Substitutions in a minibinder against a gluconate 2-dehydrogenase subunit 3 family protein

The target is a gluconate 2-dehydrogenase subunit 3 family protein from Balneolaceae.

Target sequence: MRLKTGSLSNGITRRCFLKVSAIWAGGAWIVGVPALSANPYRVLTDQEAEIMDALADCIIPPGDFYGGKDALVTRFIDRQIGPYGHLQKEKEMYQTCLSALNRGSKAEFGRNFVDLFEEQKIVYLTDIEGGKYNHQSNERGWGRFSPSAFFNTVRNHCMMGFYGSPDHGGNKDYVSYRMLGLF

Starting binder: MTVSEVVKLILSAVTGRFFKGFIKKAKENREKVRKEVKKKISEKTRKEVFEELLKVVDEMIEKL

Backbone model:
Amino acid sequence: MRLKTGSLSNGITRRCFLKVSAIWAGGAWIVGVPALSANPYRVLTDQEAEIMDALADCIIPPGDFYGGKDALVTRFIDRQIGPYGHLQKEKEMYQTCLSALNRGSKAEFGRNFVDLFEEQKIVYLTDIEGGKYNHQSNERGWGRFSPSAFFNTVRNHCMMGFYGSPDHGGNKDYVSYRMLGLF
Amino acid sequence: MTVSEVVKLILSAVTGRFFKGFIKKAKENREKVRKEVKKKISEKTRKEVFEELLKVVDEMIEKL
Repeated sequence: MRLKTGSLSNGITRRCFLKVSAIWAGGAWIVGVPALSANPYRVLTDQEAEIMDALADCIIPPGDFYGGKDALVTRFIDRQIGPYGHLQKEKEMYQTCLSALNRGSKAEFGRNFVDLFEEQKIVYLTDIEGGKYNHQSNERGWGRFSPSAFFNTVRNHCMMGFYGSPDHGGNKDYVSYRMLGLF
Repeated sequence: MTVSEVVKLILSAVTGRFFKGFIKKAKENREKVRKEVKKKISEKTRKEVFEELLKVVDEMIEKL
């Protein structure tokens, strides 16, 4: 049994940036284009992942080396809050608090968190870290979770994903070890 | 500089301890950690730091 590789296989060269993936199935290769728009996450929605990427880049800012987004810290978190992960009990916290963080951004600045200017993100997250929104947190959409406790917890998880083994989903390309001069 | 001292410096970054007002200074703090660790890692201890860091952070993840 052979799966069709597509009539356009001649258009795929080393200079083409299109990714072609293939898997072995029953003595044949199944060739498919990776779904560029497919949700790569087990638990996080696309919106939650966008918010988490922006948050990770605030906590671990990009520069000469990957920030939290490009190091795939969000993938670390998604894998850990999913099946077989070490953060399964924190799944509700992420689903509630990422939404609440974005709602608070709109209330304070009129924009989604990902659309804030860098300085606005820093001001807003500094206020969260300092406990400004801990009062009436349930009415602000944080449920039973403290905004400042969420920030501190997420910061620790981002750091574990960035400095830990890539086997856990983060630290893409061993970036933290290369940054520290270990390689 | 000991392996233990370098690993403790990295672990302080992992836990966020010692970073008052973390988010305001995250960029500066990341560069500070990088420079301090690079200063303290000798070629002789590089492998030992890597192995200990991998072990300790993986243990922290497993305890979550």

All structures and effects here are computed rather than measured, and real binding may differ.

1. Basically, I23V in helix 2 pushes predicted binding upward. I23 fills the target's hydrophobic pocket of C58, I59, I122, L125 and F151. The smaller V23 rests on target P61 and I122, leaving the pocket to binder F18, while binder L11 gains target M159 and Y163. This rearrangement may explain the gain. The variant becomes the template.

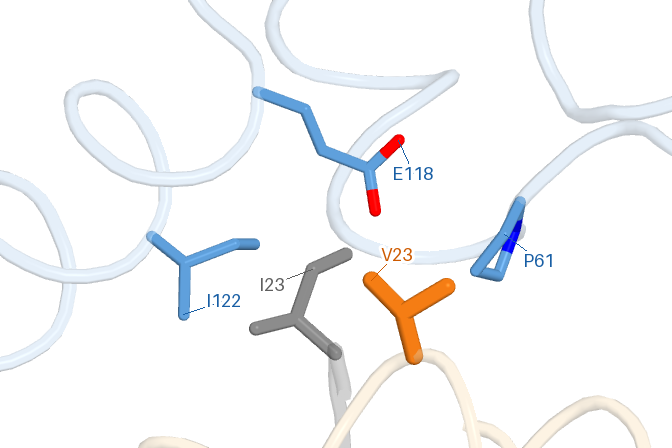
I23V by target P61, E118 and I122, old binder overlaid on the new pose, with the old side chain gray, the new orange and target residues blue. In every panel, a dashed line is a polar contact in that particular model; a bond that most other predictions lack is treated as absent in the text.

2. With R46I and L54E together in helix 3, predicted binding weakens sharply. In the template, R46 lies against target L182, and L54 against target S165, Y174 and Y177. The variant has no reliable pose to inspect. A charge beside those aromatic rings could be costly, but the two effects cannot be separated.

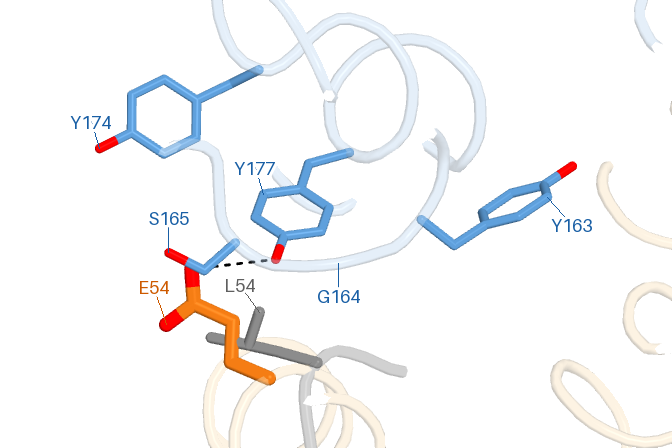
L54E with target Y163, G164, S165, Y174 and Y177.

3. In our computational screen, V57T in helix 3 is predicted to weaken binding. V57 nestles among target M159, M160, Y163 and G164, whereas T57 keeps only G164. Threonine is about the same size, so its hydroxyl is probably the poor match for this greasy site.

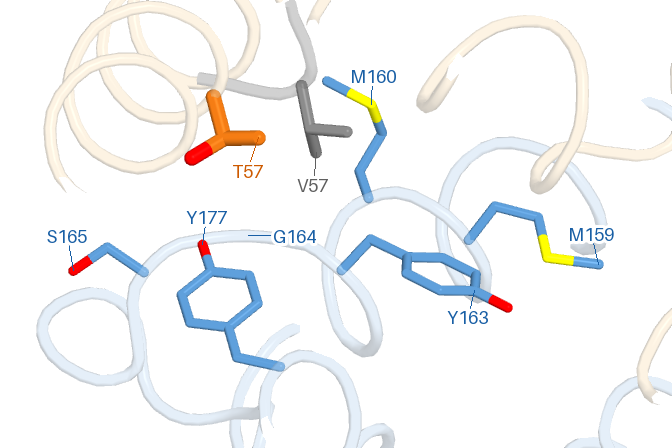
V57T with target M159, M160, Y163, G164, S165 and Y177.

4. Following F18Y, in the loop after helix 1, the binder is expected to hold the target less tightly. F18 occupies the target's I122/F151 pocket and hydrogen-bonds through its backbone to target E129. Y18 finds no lasting contact, perhaps because the pocket offers its hydroxyl neither room nor a partner.

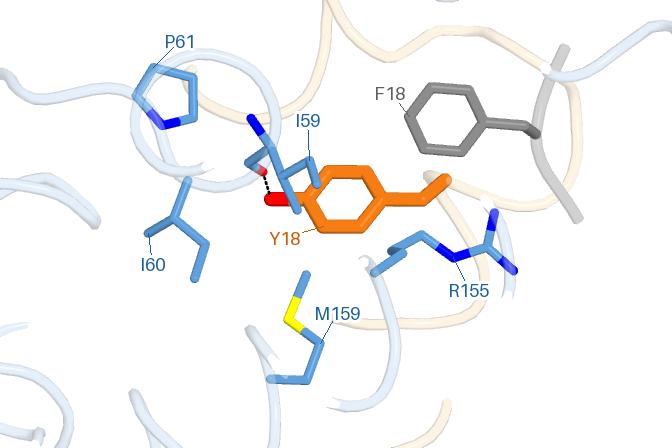
F18Y with target I59, I60, P61, R155 and M159, old binder overlaid on the new pose.

5. In terms of predicted binding, F18I with V37I makes the binder far inferior to the template. I18 only grazes target I59, giving up the ring's pocket contacts, while position 37 in helix 2 moves from target G181 to L182. Lost pocket packing is a plausible cause, though neither substitution is isolated.

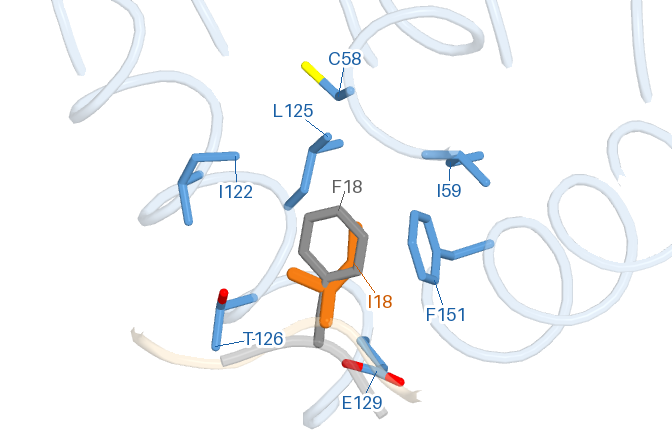
F18I with target C58, I59, I122, L125, T126, E129 and F151.

6. Basically, R30E in helix 2 pushes predicted binding steeply downward. R30 lies against target F65 and hydrogen-bonds to the backbone of target P61. No trustworthy pose emerges with E30. A short, negative side chain may be ill suited to this loop of nonpolar rings and backbone carbonyls.

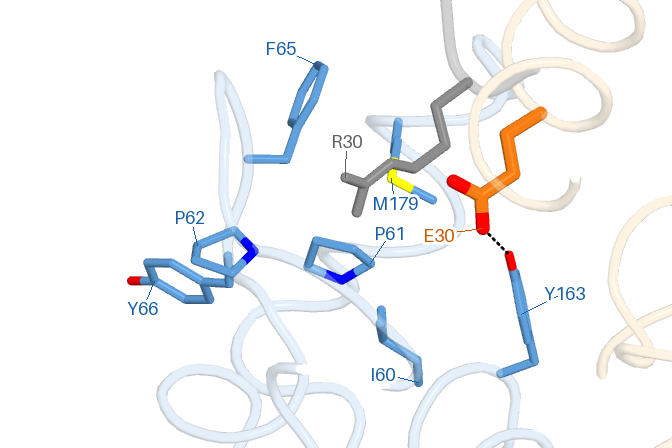
R30E with target I60, P61, P62, F65, Y66, Y163 and M179.

7. With L53W in helix 3, modelled binding weakens greatly. L53 sits against target Y163 and Y177. W53 hydrogen-bonds to the Y163 backbone and reaches target L180 and L182, but the binder shifts, and its I10 and L11 lose contacts. The bulky ring seems to pry helix 1 out of place.

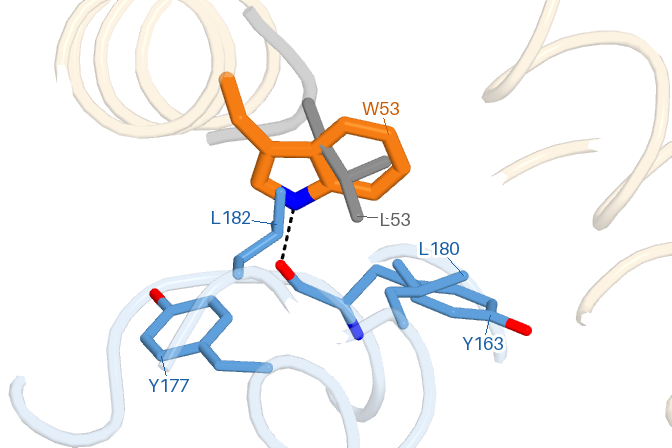
L53W with target Y163, Y177, L180 and L182.

8. Our computational screen predicts weaker binding for F50L in helix 3. F50 meets the target aromatics Y174, Y177 and F183, while L50 touches Y177 and L182. Binder L54 and D58 also lose hydrogen bonds to the target, although D58 gains one to H168. Leucine may lack the reach for this surface.

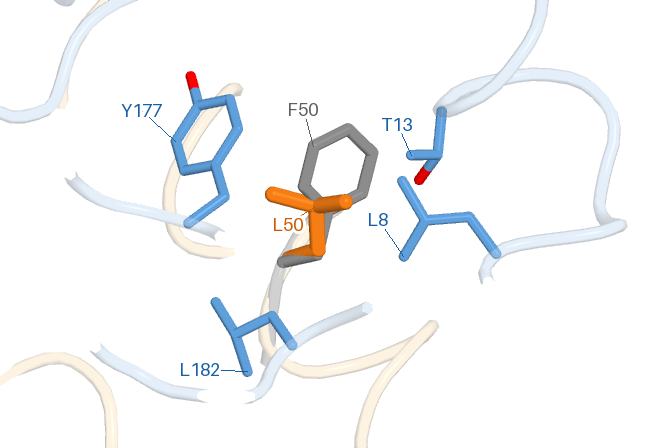
F50L with target L8, T13, Y177 and L182, old binder overlaid on the new pose.

9. Following T15E, at the end of helix 1, the binder is expected to bind less tightly. T15 rests on target M159, whereas E15 just brushes target N156. Binder L11 also loses target M159 and Y163. A charged group probably cannot replace threonine's small nonpolar contact.

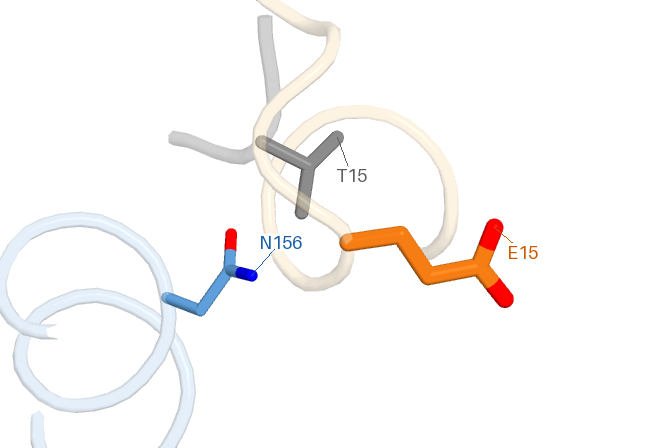
T15E with target N156, old binder overlaid on the new pose.

10. For binding the target, T15N with L54E is predicted to be inferior to the template. N15 scarcely reaches target M159. E54 keeps target S165 but loses Y174 and Y177, along with the backbone hydrogen bond to Y177. Both substitutions trade nonpolar contact for polarity, so either could be responsible.

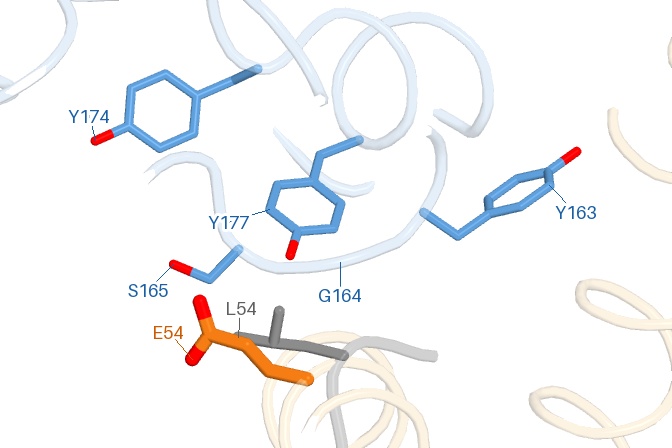
L54E with target Y163, G164, S165, Y174 and Y177.

11. Basically, R30I sends predicted binding far downward. I30 touches target M179 but loses arginine's contact with F65 and its hydrogen bond to P61, and binder I10 and L11 come away from target Y163. Being hydrophobic is apparently not enough here, as a short, branched side chain may fall short of F65.

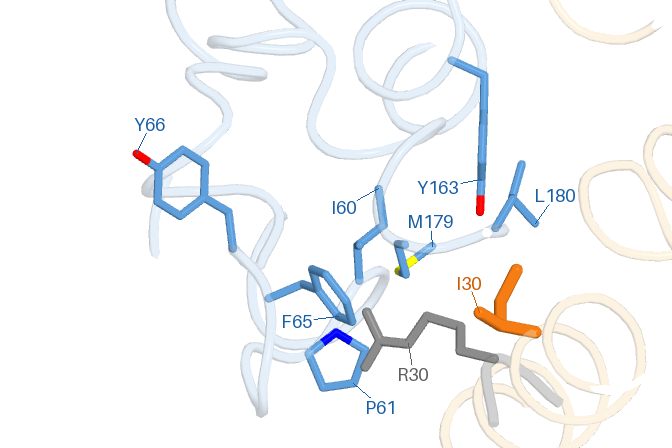
R30I with target I60, P61, F65, Y66, Y163, M179 and L180.

12. With F18G and F50R, predicted binding improves. G18 leaves the pocket, but binder F19 takes over, contacting target C58, I122, L125 and F151 and hydrogen-bonding to E129. R50 stretches along target Y177, L182 and F183 and adds a hydrogen bond to the L182 backbone. Glycine may free the loop and arginine may supply reach, but neither can be credited alone. Both enter the template.

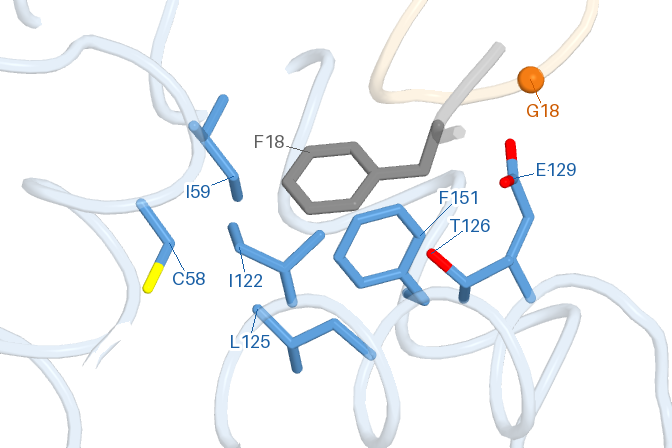
F18G with target C58, I59, I122, L125, T126, E129 and F151.

13. In our computational screen, F19G with V23I is predicted to leave binding about unchanged. G19 has no stable contact. The binder shifts, I23 moves from valine's place on target I59 and P61 into the vacated pocket, and binder F22 takes up the hydrogen bond to target E129. One hydrophobic occupant appears to stand in for another. The template is kept.

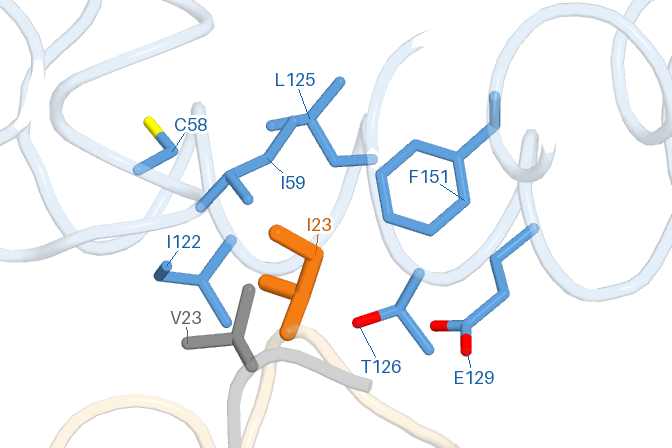
V23I with target C58, I59, I122, L125, T126, E129 and F151, old binder overlaid on the new pose.

14. Following D58S in helix 3, the binder is expected to bind much less tightly. D58 hydrogen-bonds to target H168, which S58 hardly touches. Serine is shorter and uncharged, so it probably cannot replace the carboxylate as a polar anchor.

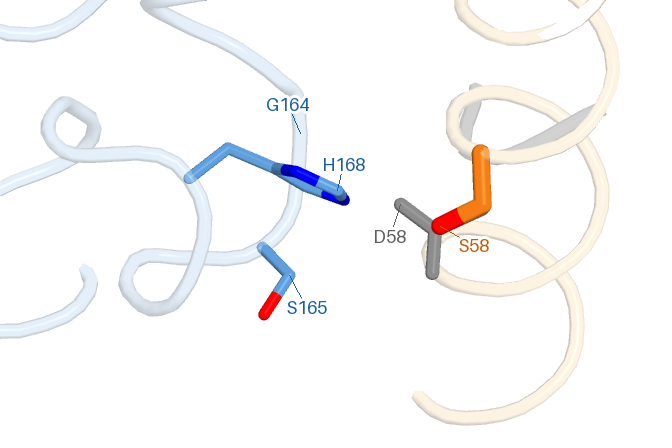
D58S with target G164, S165 and H168.

15. In terms of predicted binding, R30M makes the binder superior to the template. R30 now lies on target M179 and L180, whereas M30 settles on target F65 as the pose shifts. Binder L11 and V14 regain target M159 and I60, and binder F22 and V23 cover the pocket as F19 withdraws. A flexible, unbranched, neutral chain seems to suit F65. R30M is carried forward.

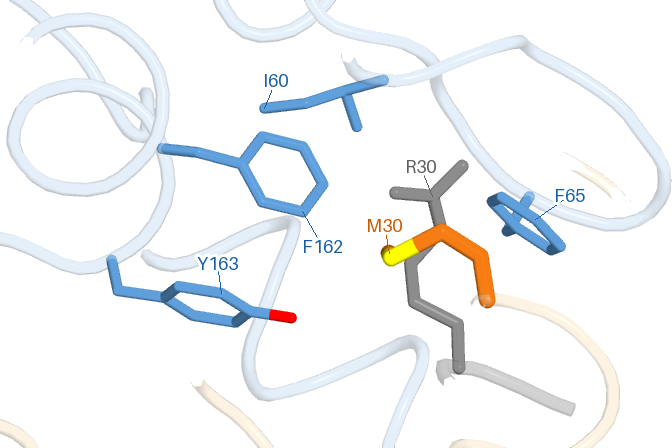
R30M with target I60, F65, F162 and Y163, old binder overlaid on the new pose.

16. Basically, M30K pushes predicted binding sharply downward. K30 leaves target F65 for M179 and L180. Binder F19 returns to the pocket, while F22 and V23 lose target F151. Lysine resembles methionine in shape, so its charge is the likely problem, though the contacts do not explain why arginine costs less. The template stays.

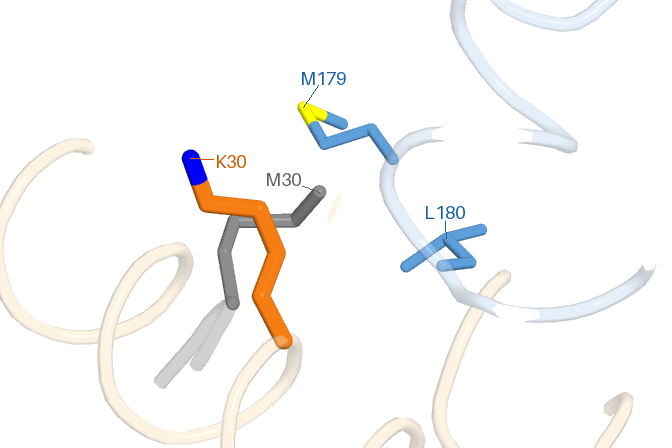
M30K with target M179 and L180.

The best design carries F18G, I23V, R30M and F50R. It has a confidently modelled interface and is predicted to bind far better than the starting binder.

Final sequence: MTVSEVVKLILSAVTGRGFKGFVKKAKENMEKVRKEVKKKISEKTRKEVREELLKVVDEMIEKL

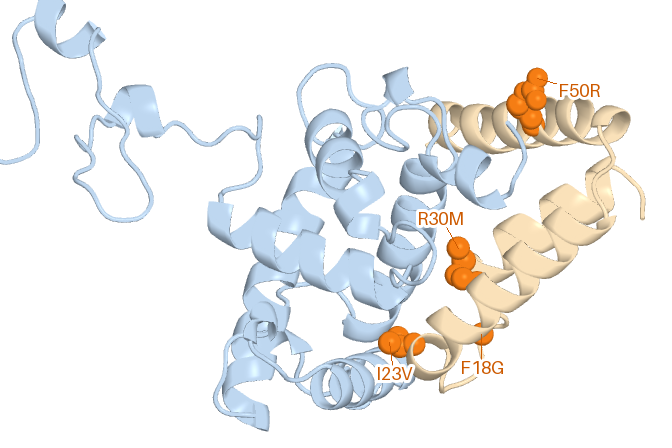
The final complex, with the target pale blue, the binder pale orange and side chains that differ from the start as orange spheres.

The predictions favor a largely hydrophobic face with a few polar anchors. The target's I122/L125/F151 pocket wants nonpolar cover, supplied here by binder F22 and V23, although F18, F19 or I23 can serve in other poses. Tyrosine at binder position 18 is disfavored. The target patch around M159, M160 and Y163 suits modest side chains, namely binder I10, L11, V14, T15, L53 and V57. Binder I61 and L64 extend the contact to target H86.

At binder position 30, methionine against target F65 does best, ahead of arginine, while glutamate, isoleucine and lysine fare badly. The target's Y177/L182/F183 surface appears to prefer a far-reaching side chain at binder position 50, phenylalanine or arginine (tested only alongside F18G) over leucine. Binder D58 is worth keeping near target S165 and H168, as is L54 on target Y174 and Y177, though its replacement is never tested alone. The predictions argue against added polarity at binder positions 15 and 57 and against tryptophan's bulk at 53.